# A helical minibinder against a haloarchaeal DtxR-type protein

The surface covered by the binder is mostly helical, with aromatic and aliphatic side chains lying among charged and polar ones. It belongs to an HTH dtxR-type domain-containing protein from Haloferacales. The 63-residue minibinder meets it with two helices joined by a loop. All structures and binding effects described here come from computation, with none measured.

Target sequence: MADRQRSGTGVDTMSDASSASLPVSPAEGRHLCGLLVLTLADDSPVGTGVLADSLGVSGPTVTETIKTLDEAGLVTYEPYVGVELAPRGERIARDLLWRRCLVQQFFETVDISLDTEQAYRIGRTVPSGELSRLDDQLSRPCDRPCEATDALDCERLVSR

Starting binder sequence: SRSRRERRRERIIRLLRSNIGRLRRMIERLEREGIHSEDESITYFLHAALHNAQRRLLRAVRQ

Each candidate is made from, and compared with, the best design so far, called the incumbent. Residues numbered above 100 are the target's, and the rest are the binder's unless stated otherwise.

## The connecting loop

E38T replaces a loop glutamate that has no steady contact with the target. If this change is made, binding is likely to be much poorer. The candidate cannot be placed reliably on the target, and the contacts do not explain why.

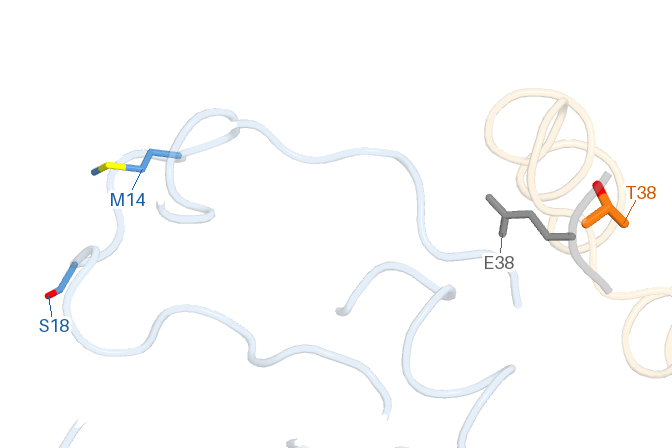
E38T with the target's M14 and S18; close-ups show the old side chain in gray, the new one in orange and target residues in blue. Here and below, any dashes link polar atoms that lie close in one sampled model; the text follows the consensus of the predictions, so the two can differ.

D39Q alters the next loop residue, which forms a salt bridge with R121. This candidate is predicted to be a much weaker binder, and its pose is uncertain. Glutamine can form hydrogen bonds but carries no charge, so losing the ion pair is a plausible cause.

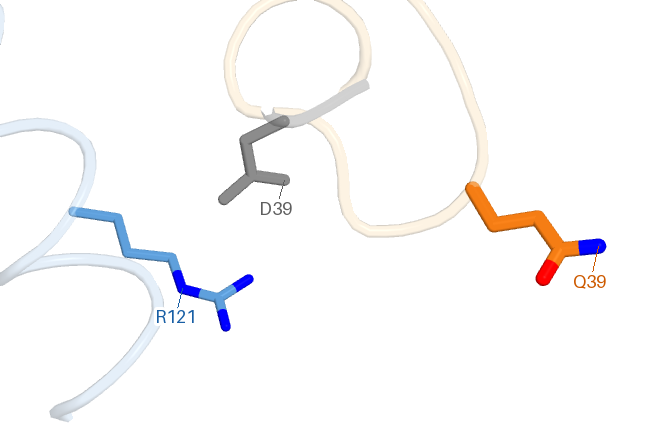
D39Q near R121, with the candidate laid onto the incumbent's pose.

## The contact faces of both helices

R22T, L23M and A49H come together. R22 lies against R133 and L134 and hydrogen-bonds to Q137, while L23 touches F106 and A49 touches F107. The computed verdict is strongly unfavorable, with no dependable binding geometry. Histidine may crowd the space that alanine occupies, though any of the changes could be responsible.

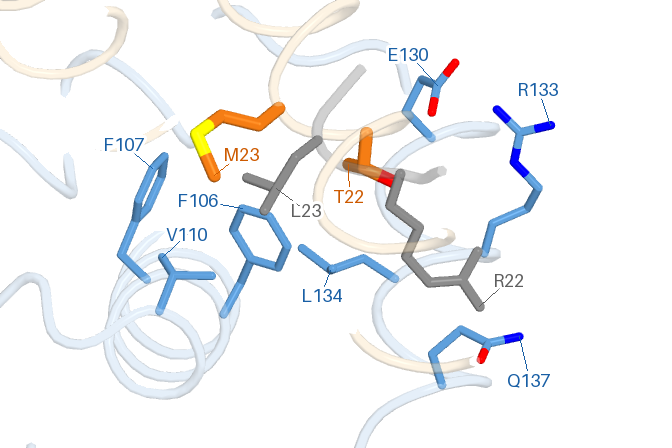
R22T and L23M with F106, F107, V110, E130, R133, L134 and Q137.

The next candidate combines R25H, I42Q and F45Y. R25 pairs with E130, I42 rests on R121 and I122, and F45 meets F107, L114 and Q118. With these changes, binding is likely to be poorer, and no clear pose emerges. Giving up a salt bridge while adding polar groups to a largely nonpolar contact may account for it.

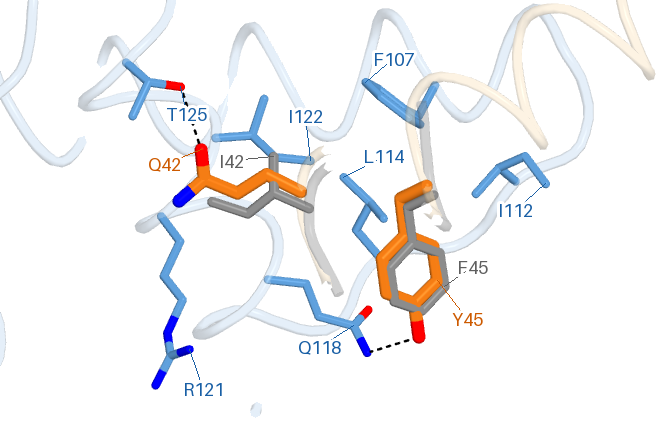
F45Y and I42Q with F107, I112, L114, Q118, R121, I122 and T125.

M26R, L30Q and E38D affect helix 1 and the loop. M26 touches V126, L30 touches T125, and E38 has no lasting partner. The candidate is modelled as a far weaker binder, and its position is unresolved. Polar replacements for the methionine and leucine may suit this patch badly, but the loop change cannot be excluded.

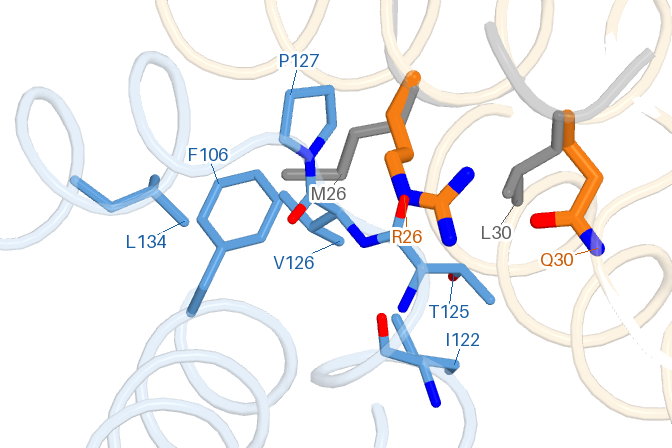
M26R and L30Q, laid onto the incumbent's pose, with F106, I122, T125, V126, P127 and L134.

R22M, M26Y and A49R replace the residues facing R133, L134 and Q137 (R22), V126 (M26) and F107 (A49). The prediction is sharply unfavorable, and the complex is poorly defined. Both tyrosine and arginine add bulk at the interface, so crowding is one possible reason.

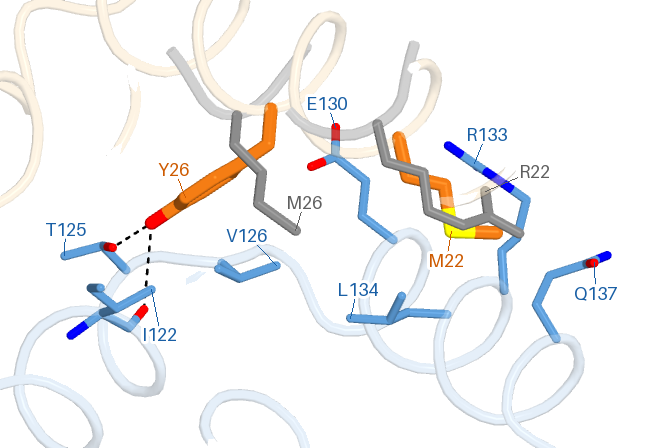
M26Y and R22M with I122, T125, V126, E130, R133, L134 and Q137.

R25I, I35Q and D39R involve the partner of E130, a loop isoleucine with no persistent target contact, and the partner of R121, respectively. If they are made, binding is expected to be poorer. No trustworthy pose results. Both salt bridges are forfeited and a positive charge is placed near R121, which together offer a likely explanation.

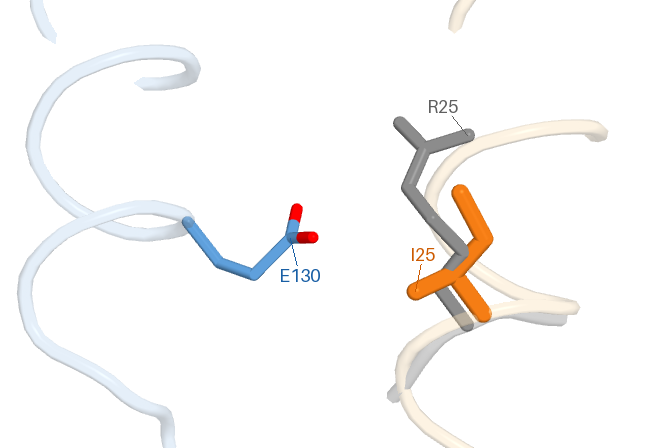
R25I with E130.

## Around F106, F107 and V110

N19E changes a helix 1 asparagine that touches F106 and hydrogen-bonds to Q137. The candidate is a weaker binder in the prediction and has no settled placement. A carboxylate is costly to remove from water, and the face of a phenylalanine ring probably offers it little in return.

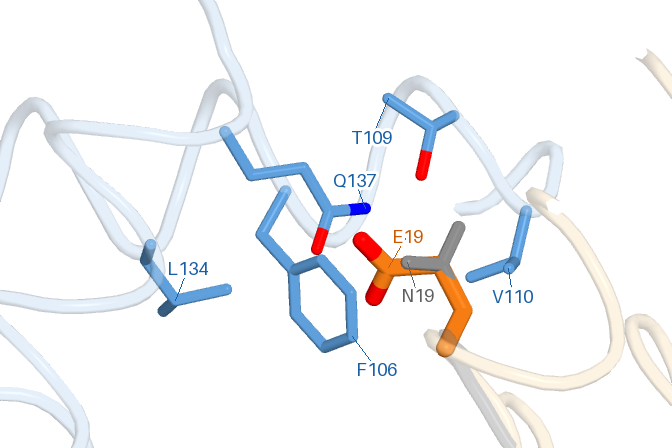
N19E, laid onto the incumbent's pose, with F106, T109, V110, L134 and Q137.

N52R replaces a helix 2 asparagine that lies against V110 and hydrogen-bonds to its backbone. Here the computed verdict is unfavorable, and the binding mode is unclear. The short amide may be the right length to reach that backbone, whereas arginine would overshoot.

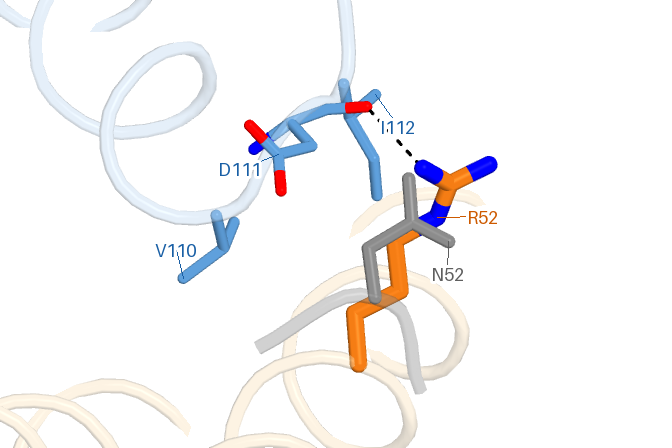
N52R with V110, D111 and I112.

L46K changes a leucine in contact with F107. With lysine here, binding is likely to be far poorer, and the model finds no convincing arrangement. The probable cost is burying a charge in a hydrophobic part of the interface.

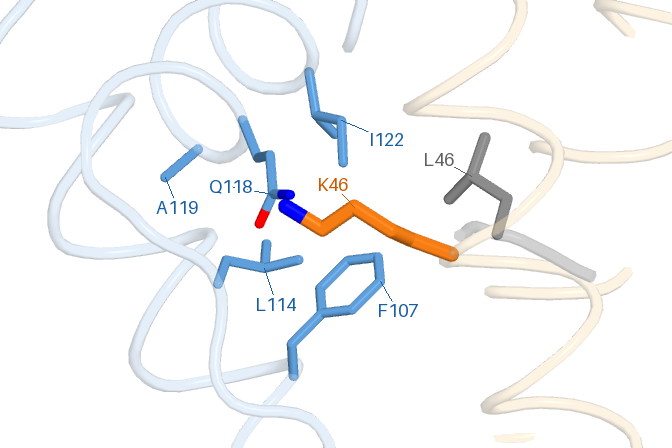
L46K, laid onto the incumbent's pose, with F107, L114, Q118, A119 and I122.

N19I is combined with H36D and S37K. N19 contacts F106 and Q137, while neither loop residue engages the target consistently. This candidate is predicted to be a much stronger binder and becomes the incumbent. I19 rests against F106, and D36 and K37 still have no regular partners. M26 gains contact with E130 and L134, and R29 replaces R25 in pairing with E130, while L15 loses contact with Q137 and R22 its hydrogen bond to that residue. A nonpolar side chain plausibly suits F106 better than asparagine or glutamate, but the loop changes may also contribute.

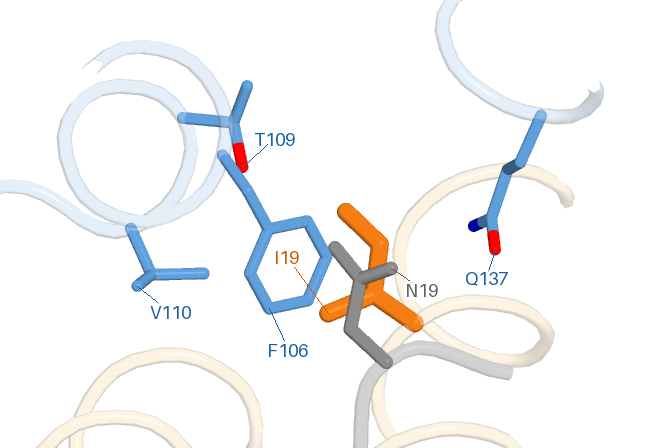
N19I with F106, T109, V110 and Q137.

L46Y puts an aromatic ring in place of the leucine touching F107. The modelled verdict is favorable, and the change is carried forward. Y46 reaches both F107 and I122, suggesting that it fills the site more fully than leucine without the charge of lysine. R22 regains its hydrogen bond to Q137, and R29 trades its salt bridge for a hydrogen bond to the T125 backbone. I42 shifts from T125 toward R121, and F45 loses contact with F107.

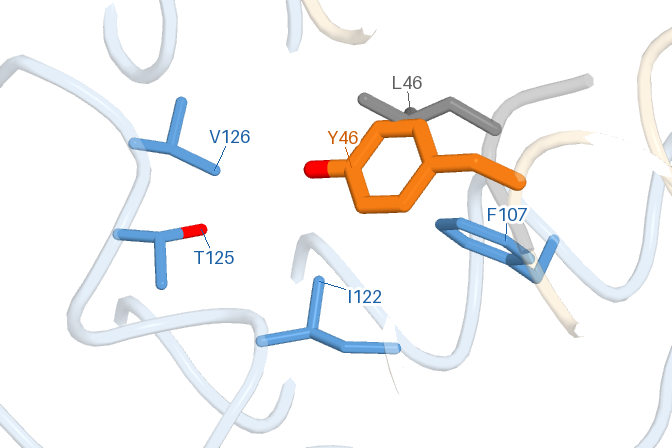
L46Y with F107, I122, T125 and V126.

## The polar rim and its neighbors

M26G, S41E and R56M are made together. M26 lies against V126, S41 hydrogen-bonds to R121, and R56 hydrogen-bonds to the T109 backbone. With this set, binding is likely to be better, and the candidate takes over as incumbent. G26 makes no steady contact, but E41 forms a salt bridge with R121 and both touches and hydrogen-bonds to Q118. M56 settles against V110 and D111, and F45 gains I112. The added ion pair and nonpolar contact may outweigh the loss of M26, although no change is tested alone.

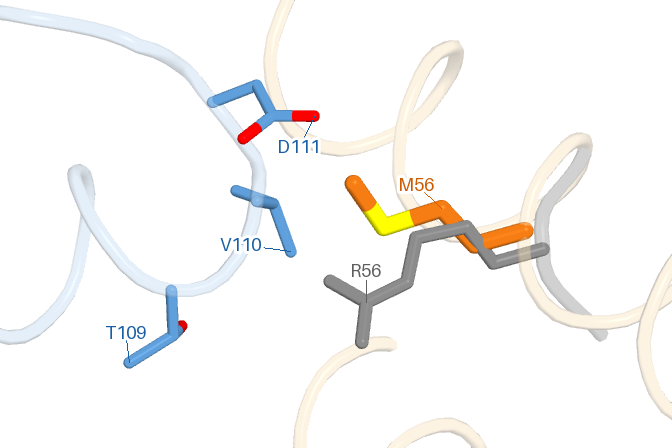
R56M with T109, V110 and D111.

The next candidate carries R22M, Y46L and N52H. R22 now touches F106, R133 and L134, pairs with E130 and hydrogen-bonds to Q137, though it sits close to the like charge of R133. Y46 spans F107 and I122, and N52 holds the V110 backbone. The candidate is computed to be a far weaker binder, with an indeterminate pose. Undoing L46Y probably contributes, and the other changes put polar contacts at risk.

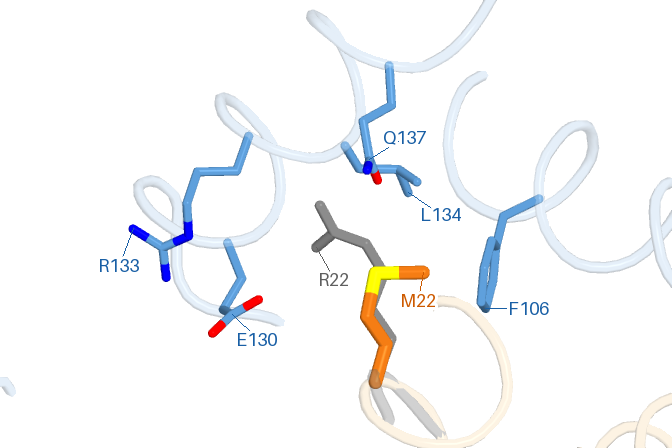
R22M, laid onto the incumbent's pose, with F106, E130, R133, L134 and Q137.

I19A, R22I and E41A replace the isoleucine against F106 and V110, the arginine between E130, R133 and Q137, and the glutamate engaging Q118 and R121. The predicted verdict is neutral, so the incumbent stays. A19 retains F106, I22 lies against F106, R133, L134 and Q137, and A41 only grazes R121. R25 recovers its salt bridge with E130, the L15 backbone hydrogen-bonds to Q137, and L23 reaches F107, while M56 loses D111. These gains, with relief from repulsion by R133, may offset the lost interactions.

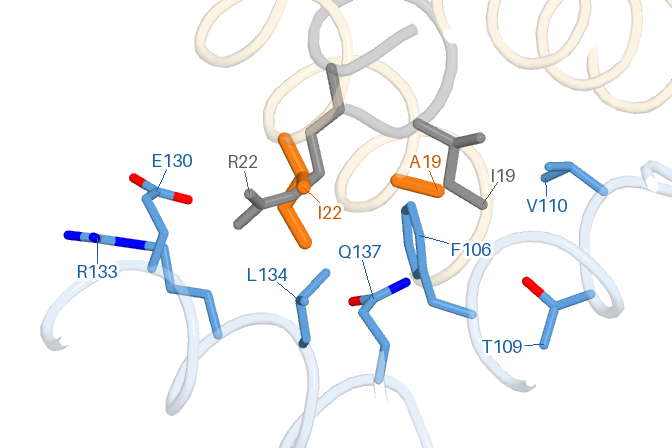
R22I and I19A with F106, T109, V110, E130, R133, L134 and Q137.

R29E reverses the charge of a residue that touches P127 and hydrogen-bonds to the T125 backbone. If it is made, binding is likely to be much poorer. The pose shifts and E29 finds no stable partner, while I19 loses V110 and R22 loses F106 and its hydrogen bond to Q137. Glutamate cannot donate a hydrogen bond to a backbone carbonyl and may also be repelled by E130.

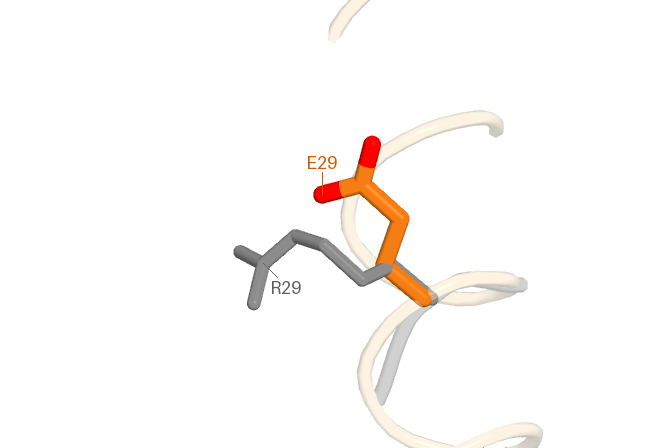
R29E with the incumbent laid onto the new pose, where no target residue is close enough to be drawn.

R22K, I35M and A49N alter the arginine contacting F106, E130, R133, L134 and Q137, a loop residue now touching T125, and the alanine against F107. The candidate is expected to be a much weaker binder, and its placement is ambiguous. Every replacement of A49 adds size and polarity and accompanies a large predicted loss, which suggests a tight site, though none is made in isolation.

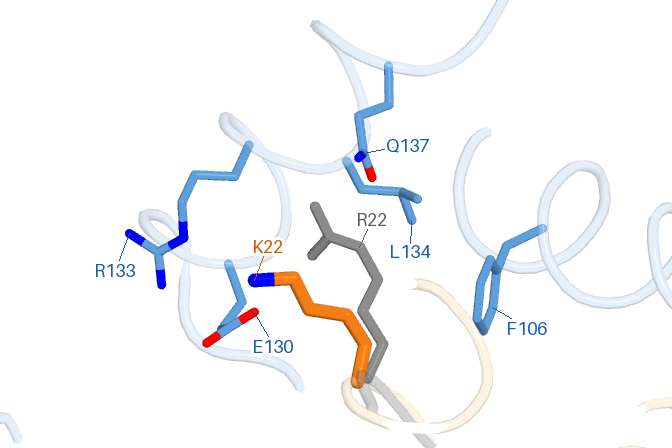
R22K, laid onto the incumbent's pose, with F106, E130, R133, L134 and Q137.

## The interface as a whole

The best design carries N19I, M26G, H36D, S37K, S41E, L46Y and R56M. It is predicted to bind far better than the starting design, with a confidently modelled interface.

Final binder sequence: SRSRRERRRERIIRLLRSIIGRLRRGIERLEREGIDKEDEEITYFYHAALHNAQRMLLRAVRQ

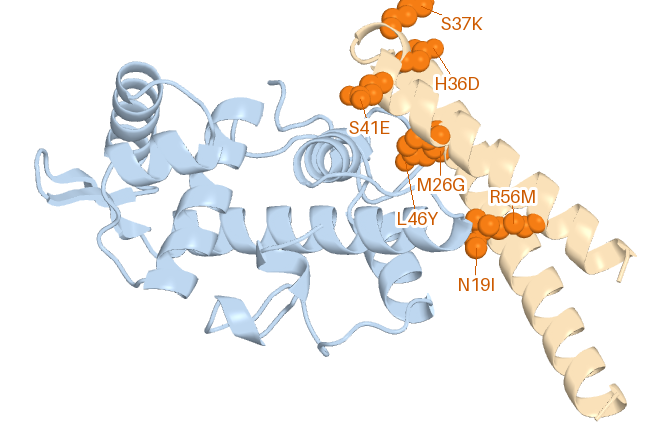
The final complex, with the target in pale blue, the binder in pale orange and the side chains that differ from the start as orange spheres.

The predictions favor hydrophobic cover over the center of this site. F106 is met by L23 and a nonpolar residue at position 19, where isoleucine also reaches V110. F107 and I122 are best served by tyrosine at 46, flanked by I42 and a small A49. F45 covers I112 and L114, and M56 extends the contact to V110 and D111.

At the rim, they favor an acidic D39 opposite R121, arginine at 29 for the T125 backbone, and asparagine at 52 for the V110 backbone. R22 and E41 make extensive polar contacts but can give way to isoleucine and alanine in at least one combination, and position 26 can do without a side chain.

The changes to avoid, on these predictions, are glutamate at 19 or 29, lysine at 46, arginine at 52, loss of the charge at 39 and, less certainly, larger polar residues at 49. The loop also calls for care, since threonine at 38 is strongly disfavored even though the glutamate it replaces has no steady contact with the target.